Side-chain substitutions in a minibinder against arginine--tRNA ligase

The target was a bacterial arginine--tRNA ligase sequence: MKLADLLDEALERARRLVAEKNPDMSADELENLAKVVGIGAVKYADLSKNRTTDYVFDWDNMLAFEGNTAPYMQYAYTRVLSVFRKAGIDENAMIDAPVVIAEDREAQLAARLLQFEETLSVVAREGTPHVMCAYLYDLAGLFSGFYEHCPILSAESEETRNSRLKLALLTAKTLKLGLDTLGIETVERM

The starting binder had this sequence: MKVTELLKGKTFKSLKEIKDYLLENGIELDSISIYEEYEGEYYITHLFSNGDEIRFPITEEQYKEF

Co-folded model of the target and the binder:
């Protein structure tokens, strides 16, 4: 199967998927989202595994909003942006916030964020994009657990809330930068 | 001592301060972990900055959790 044929199939499947998940989105926004999601899914599936000429695509898994997929990483990114939109909070105000570690999940997320620079160095030195994919998957999973167990906007104090907003912001920036190194775009809403 | 035990209950000015604190307590964040499938077998591989790697077999179920 030619690469162009793969991309056409991914776009068609992505169009159906994003239309189902976004019934109120305009046709122009849906088409852009479908392109970003579909192209990203194909790139990520190729980059996340050892190469073979006989790889068989599992379209349902590649386009899933869960698991080791580009849509999952893109979705995690949009979840963080949604938090800032809902709160009406300026990201720049969070850059200088202290980091308050009250829960294990905050420590785990912070530690994983600290490993991005080394991950990028390994990927650049060894030419191993699947290492970046694995890092991003683990980071997104840690963020998901953090998000579910460490309330951000309803945190018990302003200091804890600002710390959690900072951790979320750093996670979004790291996801976007990691996906950029893989040539995969992000979107602000999905 | 685990990273979580060292950091819990503390406030830091930045992630850099966290990294420095962990180093002072003998914890280096100089490895990464990846989940791999090769010929139907599943692994977690730890890659260290010095080029070393350590690989552990895992089950398909453990692999699918991540």
């Amino acid at each position: 199967m030619k690469l162009a044929d793969l991309l056409d199939e991914a776009l068609e499947r992505a169009r159906r998927l994003v239309a189902e998940k976004n019934p109120d989105m305009s046709a122009d926004e849906l088409e852009n989202l479908a392109k970003v999601v579909g192209i990203g899914a194909v790139k990520y599936a190729d980059l996340s595994k050892n190469r073979t000429t006989d790889y068989v695509f599992d379209w349902d898994n590649m386009l899933a909003f869960e698991g080791n997929t580009a849509p999952y990483m893109q979705y995690a990114y949009t979840r963080v942006l949604s938090v800032f939109r809902k709160a009406g909070i300026d990201e720049n105000a969070m850059i200088d916030a202290p980091v308050v570690i009250a829960e294990d999940r905050e420590a785990q997320l912070a530690a994983r964020l600290l490993q991005f620079e080394e991950t990028l160095s390994v990927v650049a030195r060894e030419g191993t994009p699947h290492v970046m994919c694995a890092y991003l998957y683990d980071l997104a999973g840690l963020f998901s657990g953090f998000y579910e167990h460490c309330p951000i906007l309803s945190a018990e104090s302003e200091e804890t809330r600002n710390s959690r907003l900072k951790l979320a912001l750093l996670t979004a920036k790291t996801l976007k930068l990691g996906l950029d190194t893989l040539g995969i775009e992000t979107v602000e809403r999905m | 001592m685990k990273v979580t035990e060292l950091l819990k209950g503390k406030t830091f000015k930045s992630l850099k301060e966290i990294k420095d604190y962990l180093l002072e307590n003998g914890i280096e964040l100089d490895s990464i972990s990846i989940y791999e499938e090769y010929e139907g077998e599943y692994y977690i591989t730890h890659l260290f900055s010095n080029g070393d790697e350590i690989r552990f077999p895992i089950t398909e179920e453990q692999y699918k959790e991540f």

All structures and binding outcomes described here were computed, not measured.

Step 1 put methionine in place of the binder's Thr4, alanine in place of Ile27 and proline in place of Ser33. Thr4, in the first helix, had packed against the target's Asp104, Ala107 and Gln108; of the two loop residues, Ile27 had no stable contact and Ser33 grazed the target's Arg112. The combination was predicted to strengthen binding and became the reference. The binder shifted, setting Met4 against the target's Ile101 and Glu103, and Pro33 against Arg112. Binder Lys8 lost its salt bridge to target Asp104, while binder Thr11 gained packing on target Pro98 and a hydrogen bond to Glu159. Better nonpolar packing may have helped, but no substitution could be credited alone.

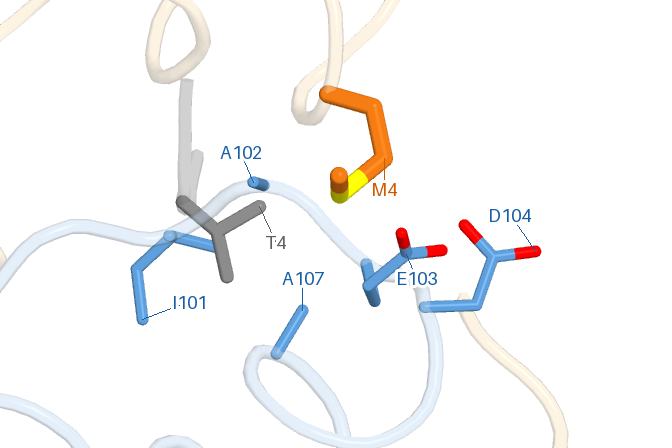
Methionine in place of Thr4 near target Ile101, Glu103 and Asp104, with the old side chain gray, the new one orange and the target blue. These views use one predicted model apiece and draw its polar contacts as dashes; the text counts only contacts that most of the models share.

Step 2 placed leucine at the binder's Ser14 and tyrosine at Leu15. Ser14 had brushed the target's Val99 and Lys166, while Leu15, in the second helix, lay against Val99, Ala110, Leu113, Leu114 and Leu170. The pair was computed to be strongly unfavorable. No reliable pose emerged, possibly because this hydrophobic patch could not accommodate tyrosine's ring and hydroxyl.

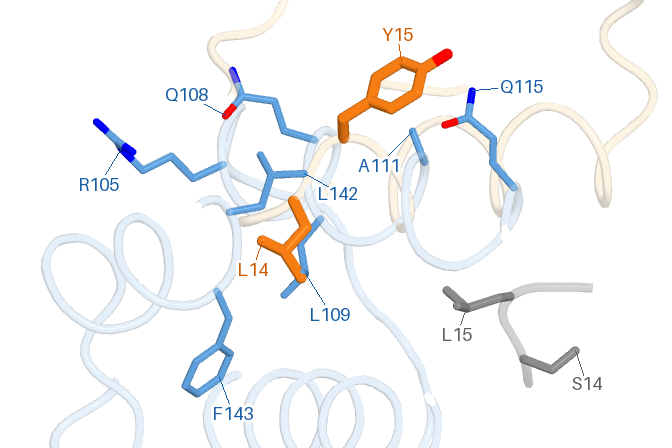
Tyrosine in place of Leu15 and leucine in place of Ser14, overlaid on the reference pose with target Gln108, Leu109 and Ala111.

Step 3 introduced aspartate in place of Leu29, a binder loop residue resting on the target's Ala111 and Leu114, and tyrosine in place of the terminal Phe66, which touched the target's Ala134. Binding was predicted to weaken greatly. The complex could not be modelled with confidence; a charge against nonpolar side chains was a plausible cause, though the added hydroxyl might also have mattered.

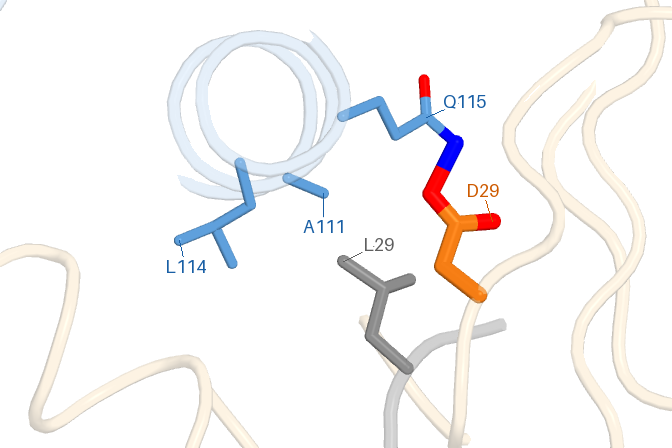
Aspartate in place of Leu29, with target Ala111, Leu114 and Gln115.

In step 4, isoleucine replaced the binder's Lys19, which packed on target Leu114, and lysine replaced Ile44, a second-strand residue against target Asp138. The result was computed to be highly unfavorable. No dependable pose was found. Although lysine might have paired with Asp138, the target's Arg112 was also nearby and could have repelled it.

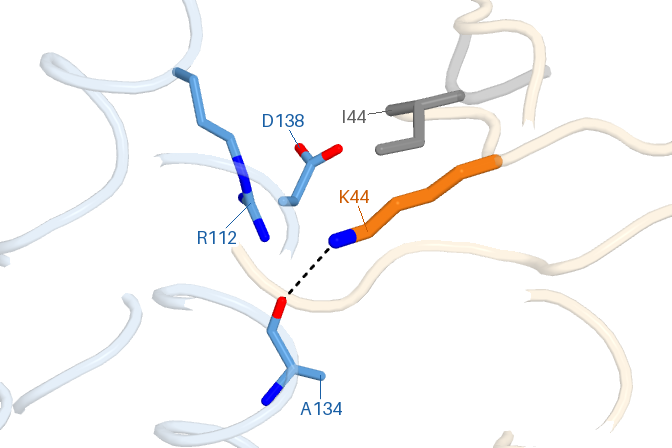
Lysine in place of Ile44, with target Arg112, Ala134 and Asp138.

Step 5 tried glutamate in place of the binder's Pro33, which lay on target Arg112, and serine in place of Glu65, a third-helix residue hydrogen-bonded to target Asn68. These substitutions were predicted to weaken binding sharply. Glu33 formed a salt bridge with Arg112, but Ser65 barely reached Asn68, and the binder moved, losing its Met4 contact with target Ile101 and its Thr11 contacts with Pro98 and Glu159. The new ion pair apparently could not repay those losses.

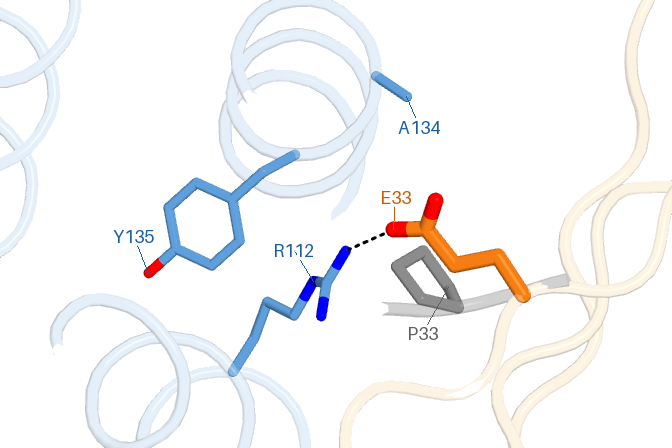
Glutamate in place of Pro33, with target Arg112, Ala134 and Tyr135.

Step 6 restored threonine in place of the binder's Met4, which touched target Ile101 and Glu103, and put proline in place of Ile44, which touched target Asp138. A large loss of binding was predicted. Thr4 packed on the target's Ala107, Pro44 made no lasting contact, and the pose shifted, recovering some starting contacts but losing those of binder Thr11. Proline lacks a backbone amide hydrogen and may have disturbed the strand.

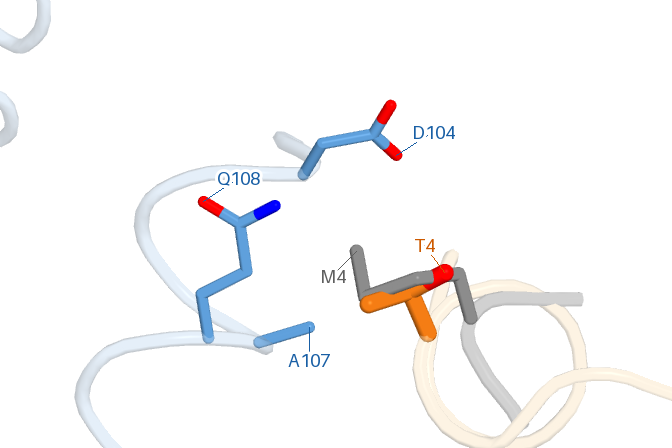
Threonine in place of Met4, with target Asp104, Ala107 and Gln108.

Step 7 put methionine in place of the binder's Thr11 and tryptophan in place of Leu29. Thr11 had packed on the target's Pro98 and Val100 and hydrogen-bonded to Glu159; Leu29 had covered Ala111 and Leu114. This variant was computed to be far less favorable than the reference. Its placement was uncertain, perhaps because methionine lacked threonine's hydroxyl or because tryptophan was too bulky.

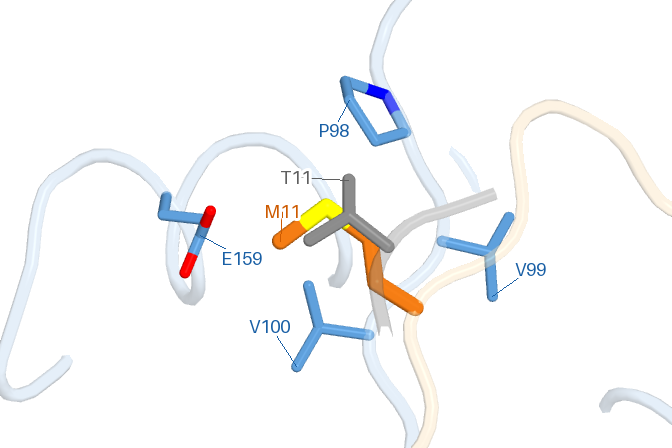
Methionine in place of Thr11, with target Pro98, Val99, Val100 and Glu159.

Step 8 combined isoleucine in place of Phe12, a binder loop residue whose backbone hydrogen-bonded to that of target Val99, with lysine in place of Leu29, against target Ala111 and Leu114. Predicted binding weakened markedly. No credible pose remained. Lysine again brought charge to a nonpolar patch, and isoleucine might have altered the loop's shape.

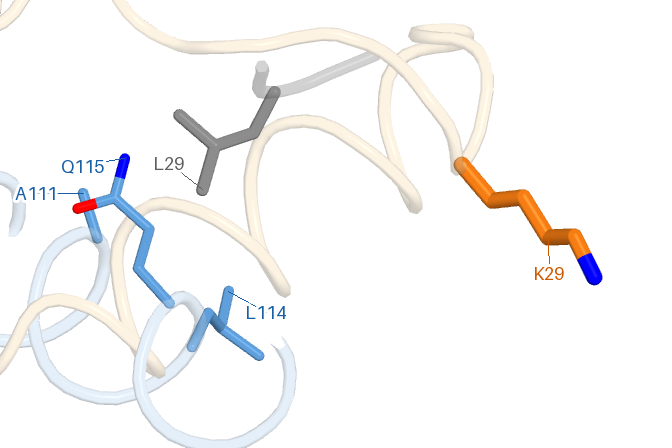
Lysine in place of Leu29, overlaid on the reference pose with target Ala111, Leu114 and Gln115.

Step 9 placed methionine at the binder's Phe12, tryptophan at Pro33 and asparagine at Ile44, residues that had contacted the target's Val99, Arg112 and Asp138, respectively. Together they were computed to be very unfavorable. With no trustworthy pose, the loss of proline's rigidity or of the other two side chains' packing could only be suspected.

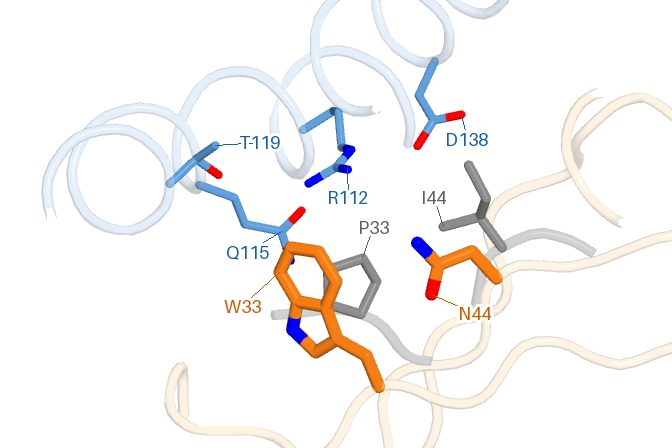
Tryptophan in place of Pro33 and asparagine in place of Ile44, overlaid on the reference pose with target Arg112, Gln115 and Asp138.

In step 10, glutamine replaced the binder's Tyr35 and methionine replaced Arg55, both in strands. Tyr35 had hydrogen-bonded to the target's Arg112 and Asp138, and the Arg55 backbone to Gln108. The pair was predicted to weaken binding severely. Neither new residue held a contact, and the binder slid into another pose. Glutamine was probably too short to bridge the two charged residues as tyrosine had.

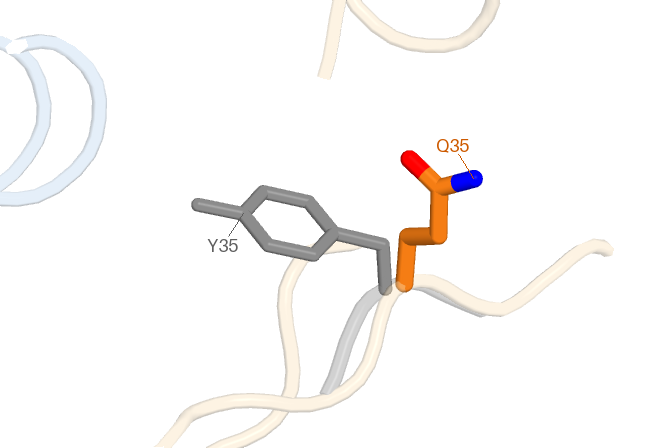
Glutamine in place of Tyr35, with no target residue close enough to be drawn.

Step 11 introduced proline in place of Ser31, a binder loop residue against target Glu118, and serine in place of Thr45, a strand residue without a steady target contact. This was computed to be favorable, and the variant became the reference. Pro31 kept the Glu118 contact and binder Ile32 joined it, while binder Gln62 gained a hydrogen bond to target Asp138. Proline may have stiffened the loop in a useful shape, although Ser45 could have contributed indirectly.

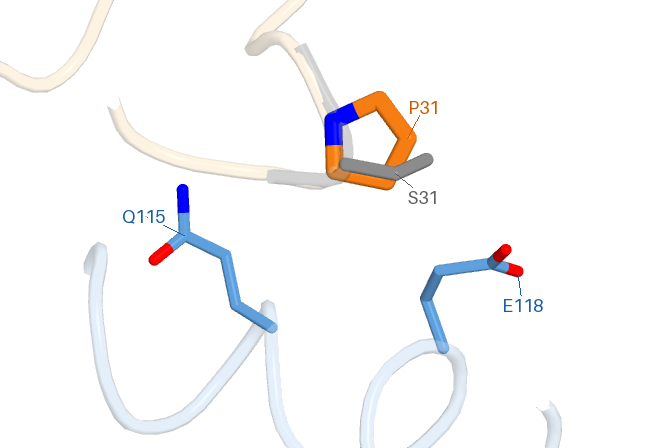
Proline in place of Ser31, with target Gln115 and Glu118.

Step 12 put glutamate in place of both Lys13 and Gln62 of the binder. The Lys13 backbone had hydrogen-bonded to target Lys166; Gln62, in the third helix, had packed on target Tyr137 and hydrogen-bonded to Asp138. Binding was predicted to weaken. Glu13 kept the backbone bond and Glu62 the packing, but the bond to Asp138 disappeared, suggesting repulsion between carboxylates.

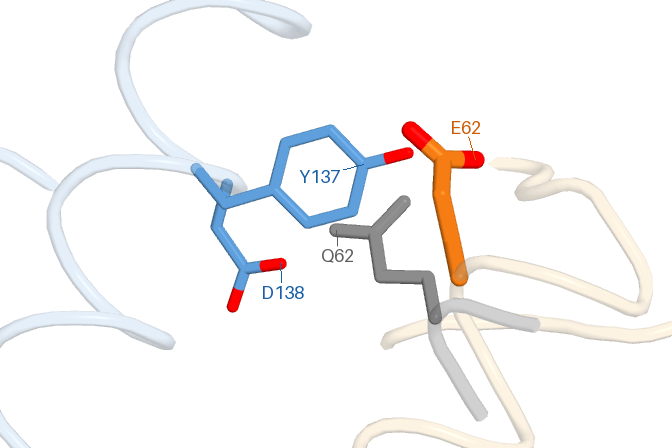
Glutamate in place of Gln62, with target Tyr137 and Asp138.

Step 13 tried methionine in place of the binder's Leu29, on target Ala111 and Leu114, and leucine in place of Ile44, on target Asp138. The computed effect was about neutral, and the reference stood. Both residues kept the same partners, suggesting that these positions tolerated nonpolar side chains of similar size.

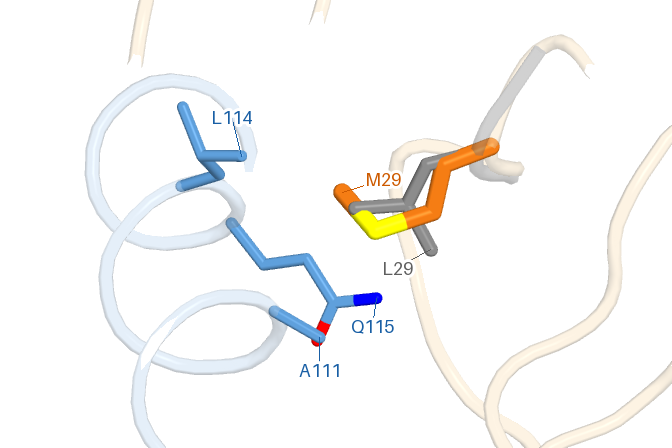
Methionine in place of Leu29, with target Ala111, Leu114 and Gln115.

Step 14 placed phenylalanine at the binder's His46 and glycine at Gln62. His46, in the second strand, had packed on the target's Ala111 and Arg112 and hydrogen-bonded to Gln115; Gln62 had engaged Tyr137 and Asp138. The substitutions were predicted to strengthen binding and were carried forward. Phe46 packed across the target's Gln108, Ala111, Arg112 and Gln115, while Gly62 only grazed Tyr137. Binder Thr59 gained a hydrogen bond to target Tyr137, and binder Glu61 reached target Gly67. Broader ring packing and a resettled third helix may have outweighed the lost hydrogen bonds. Since glycine also gave up the Asp138 bond, its loss alone seemed unlikely to explain step 12.

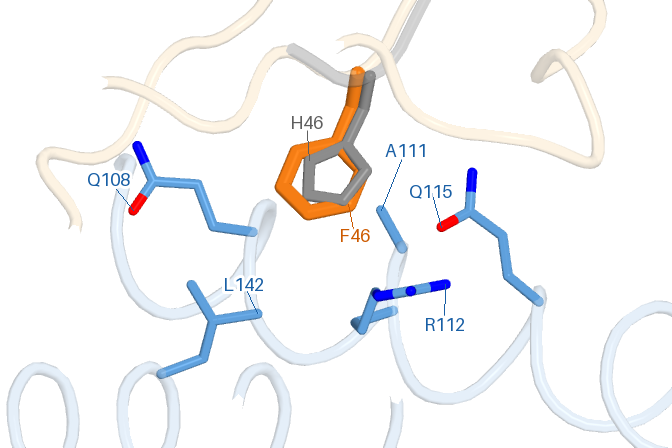
Phenylalanine in place of His46, with target Gln108, Ala111, Arg112 and Gln115.

Step 15 put tyrosine in place of the binder's Ser14, alanine in place of Lys19 and tryptophan in place of Glu61. Ser14 had skimmed the target's Val99, Lys19 had packed on Leu114, and Glu61 had touched Gly67, Asn68 and Tyr137, hydrogen-bonding to the Asn68 backbone. The set was computed to be strongly unfavorable. No convincing pose resulted; crowding by the rings or lost contacts might have been responsible.

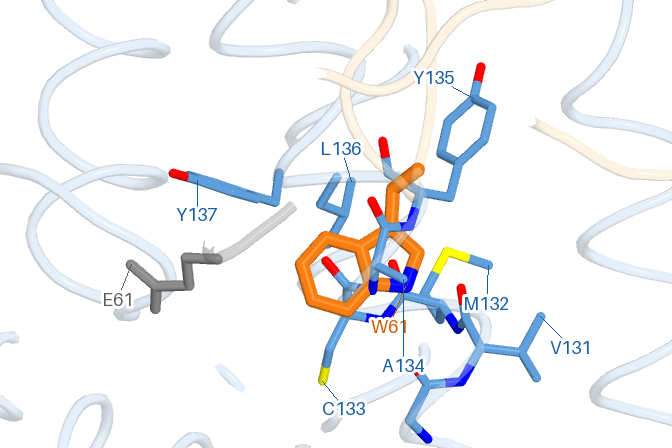
Tryptophan in place of Glu61, overlaid on the reference pose with target His130 through Tyr137.

In step 16, glutamine replaced the binder's Met4, which lay against target Ile101, Ala102 and Glu103, and arginine replaced Lys13, which lightly touched target Ala97 and Lys166. Much weaker binding was predicted. The pose was unresolved. Because arginine preserved the charge at a marginal contact, the polar amide beside Ile101 was the likelier cause.

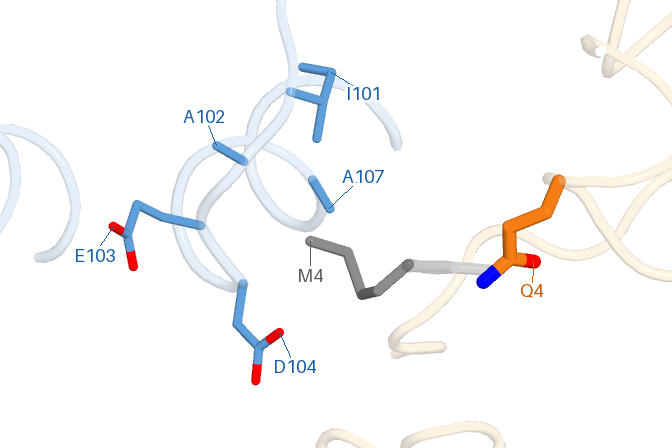
Glutamine in place of Met4, overlaid on the reference pose with target Ile101, Ala102 and Glu103.

The best design overall came from step 14 and carried Met4, Ala27, Pro31, Pro33, Ser45, Phe46 and Gly62. It had a confidently modelled interface and was predicted to bind far more strongly than the starting binder.

Its sequence was: MKVMELLKGKTFKSLKEIKDYLLENGAELDPIPIYEEYEGEYYISFLFSNGDEIRFPITEEGYKEF

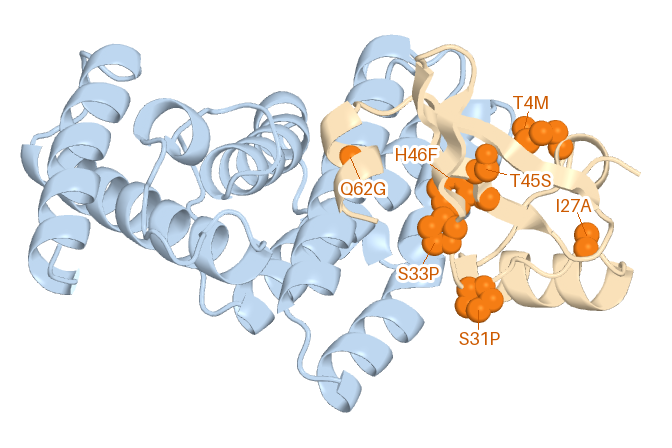
The final complex, with the target pale blue, the binder pale orange and side chains that differ from the start as orange spheres.

The predictions favored nonpolar binder side chains along the target's Val99 to Leu114 surface: methionine at position 4 against Ile101, leucine at 15 against Ala110, Leu113, Leu114 and Leu170, and leucine or methionine at 29 against Ala111 and Leu114. They also favored phenylalanine at 46 across the target's Gln108 to Gln115 helix face, isoleucine or leucine at 44, and prolines at 31 and 33. Binder Phe56, never varied, added packing around target Leu142. The polar links came chiefly from binder Thr11 to target Glu159, the Phe12 backbone to Val99, Tyr35 to Arg112 and Asp138, Thr59 to Tyr137, and Glu61 to Asn68.

Because substitutions always came in groups, the cautions remained inferences. The predictions disfavored charge at binder position 29, polar residues at 4, polar residues or proline at 44, large rings at 15, 29, 33 and 61, and a carboxylate at 62 near the target's Asp138.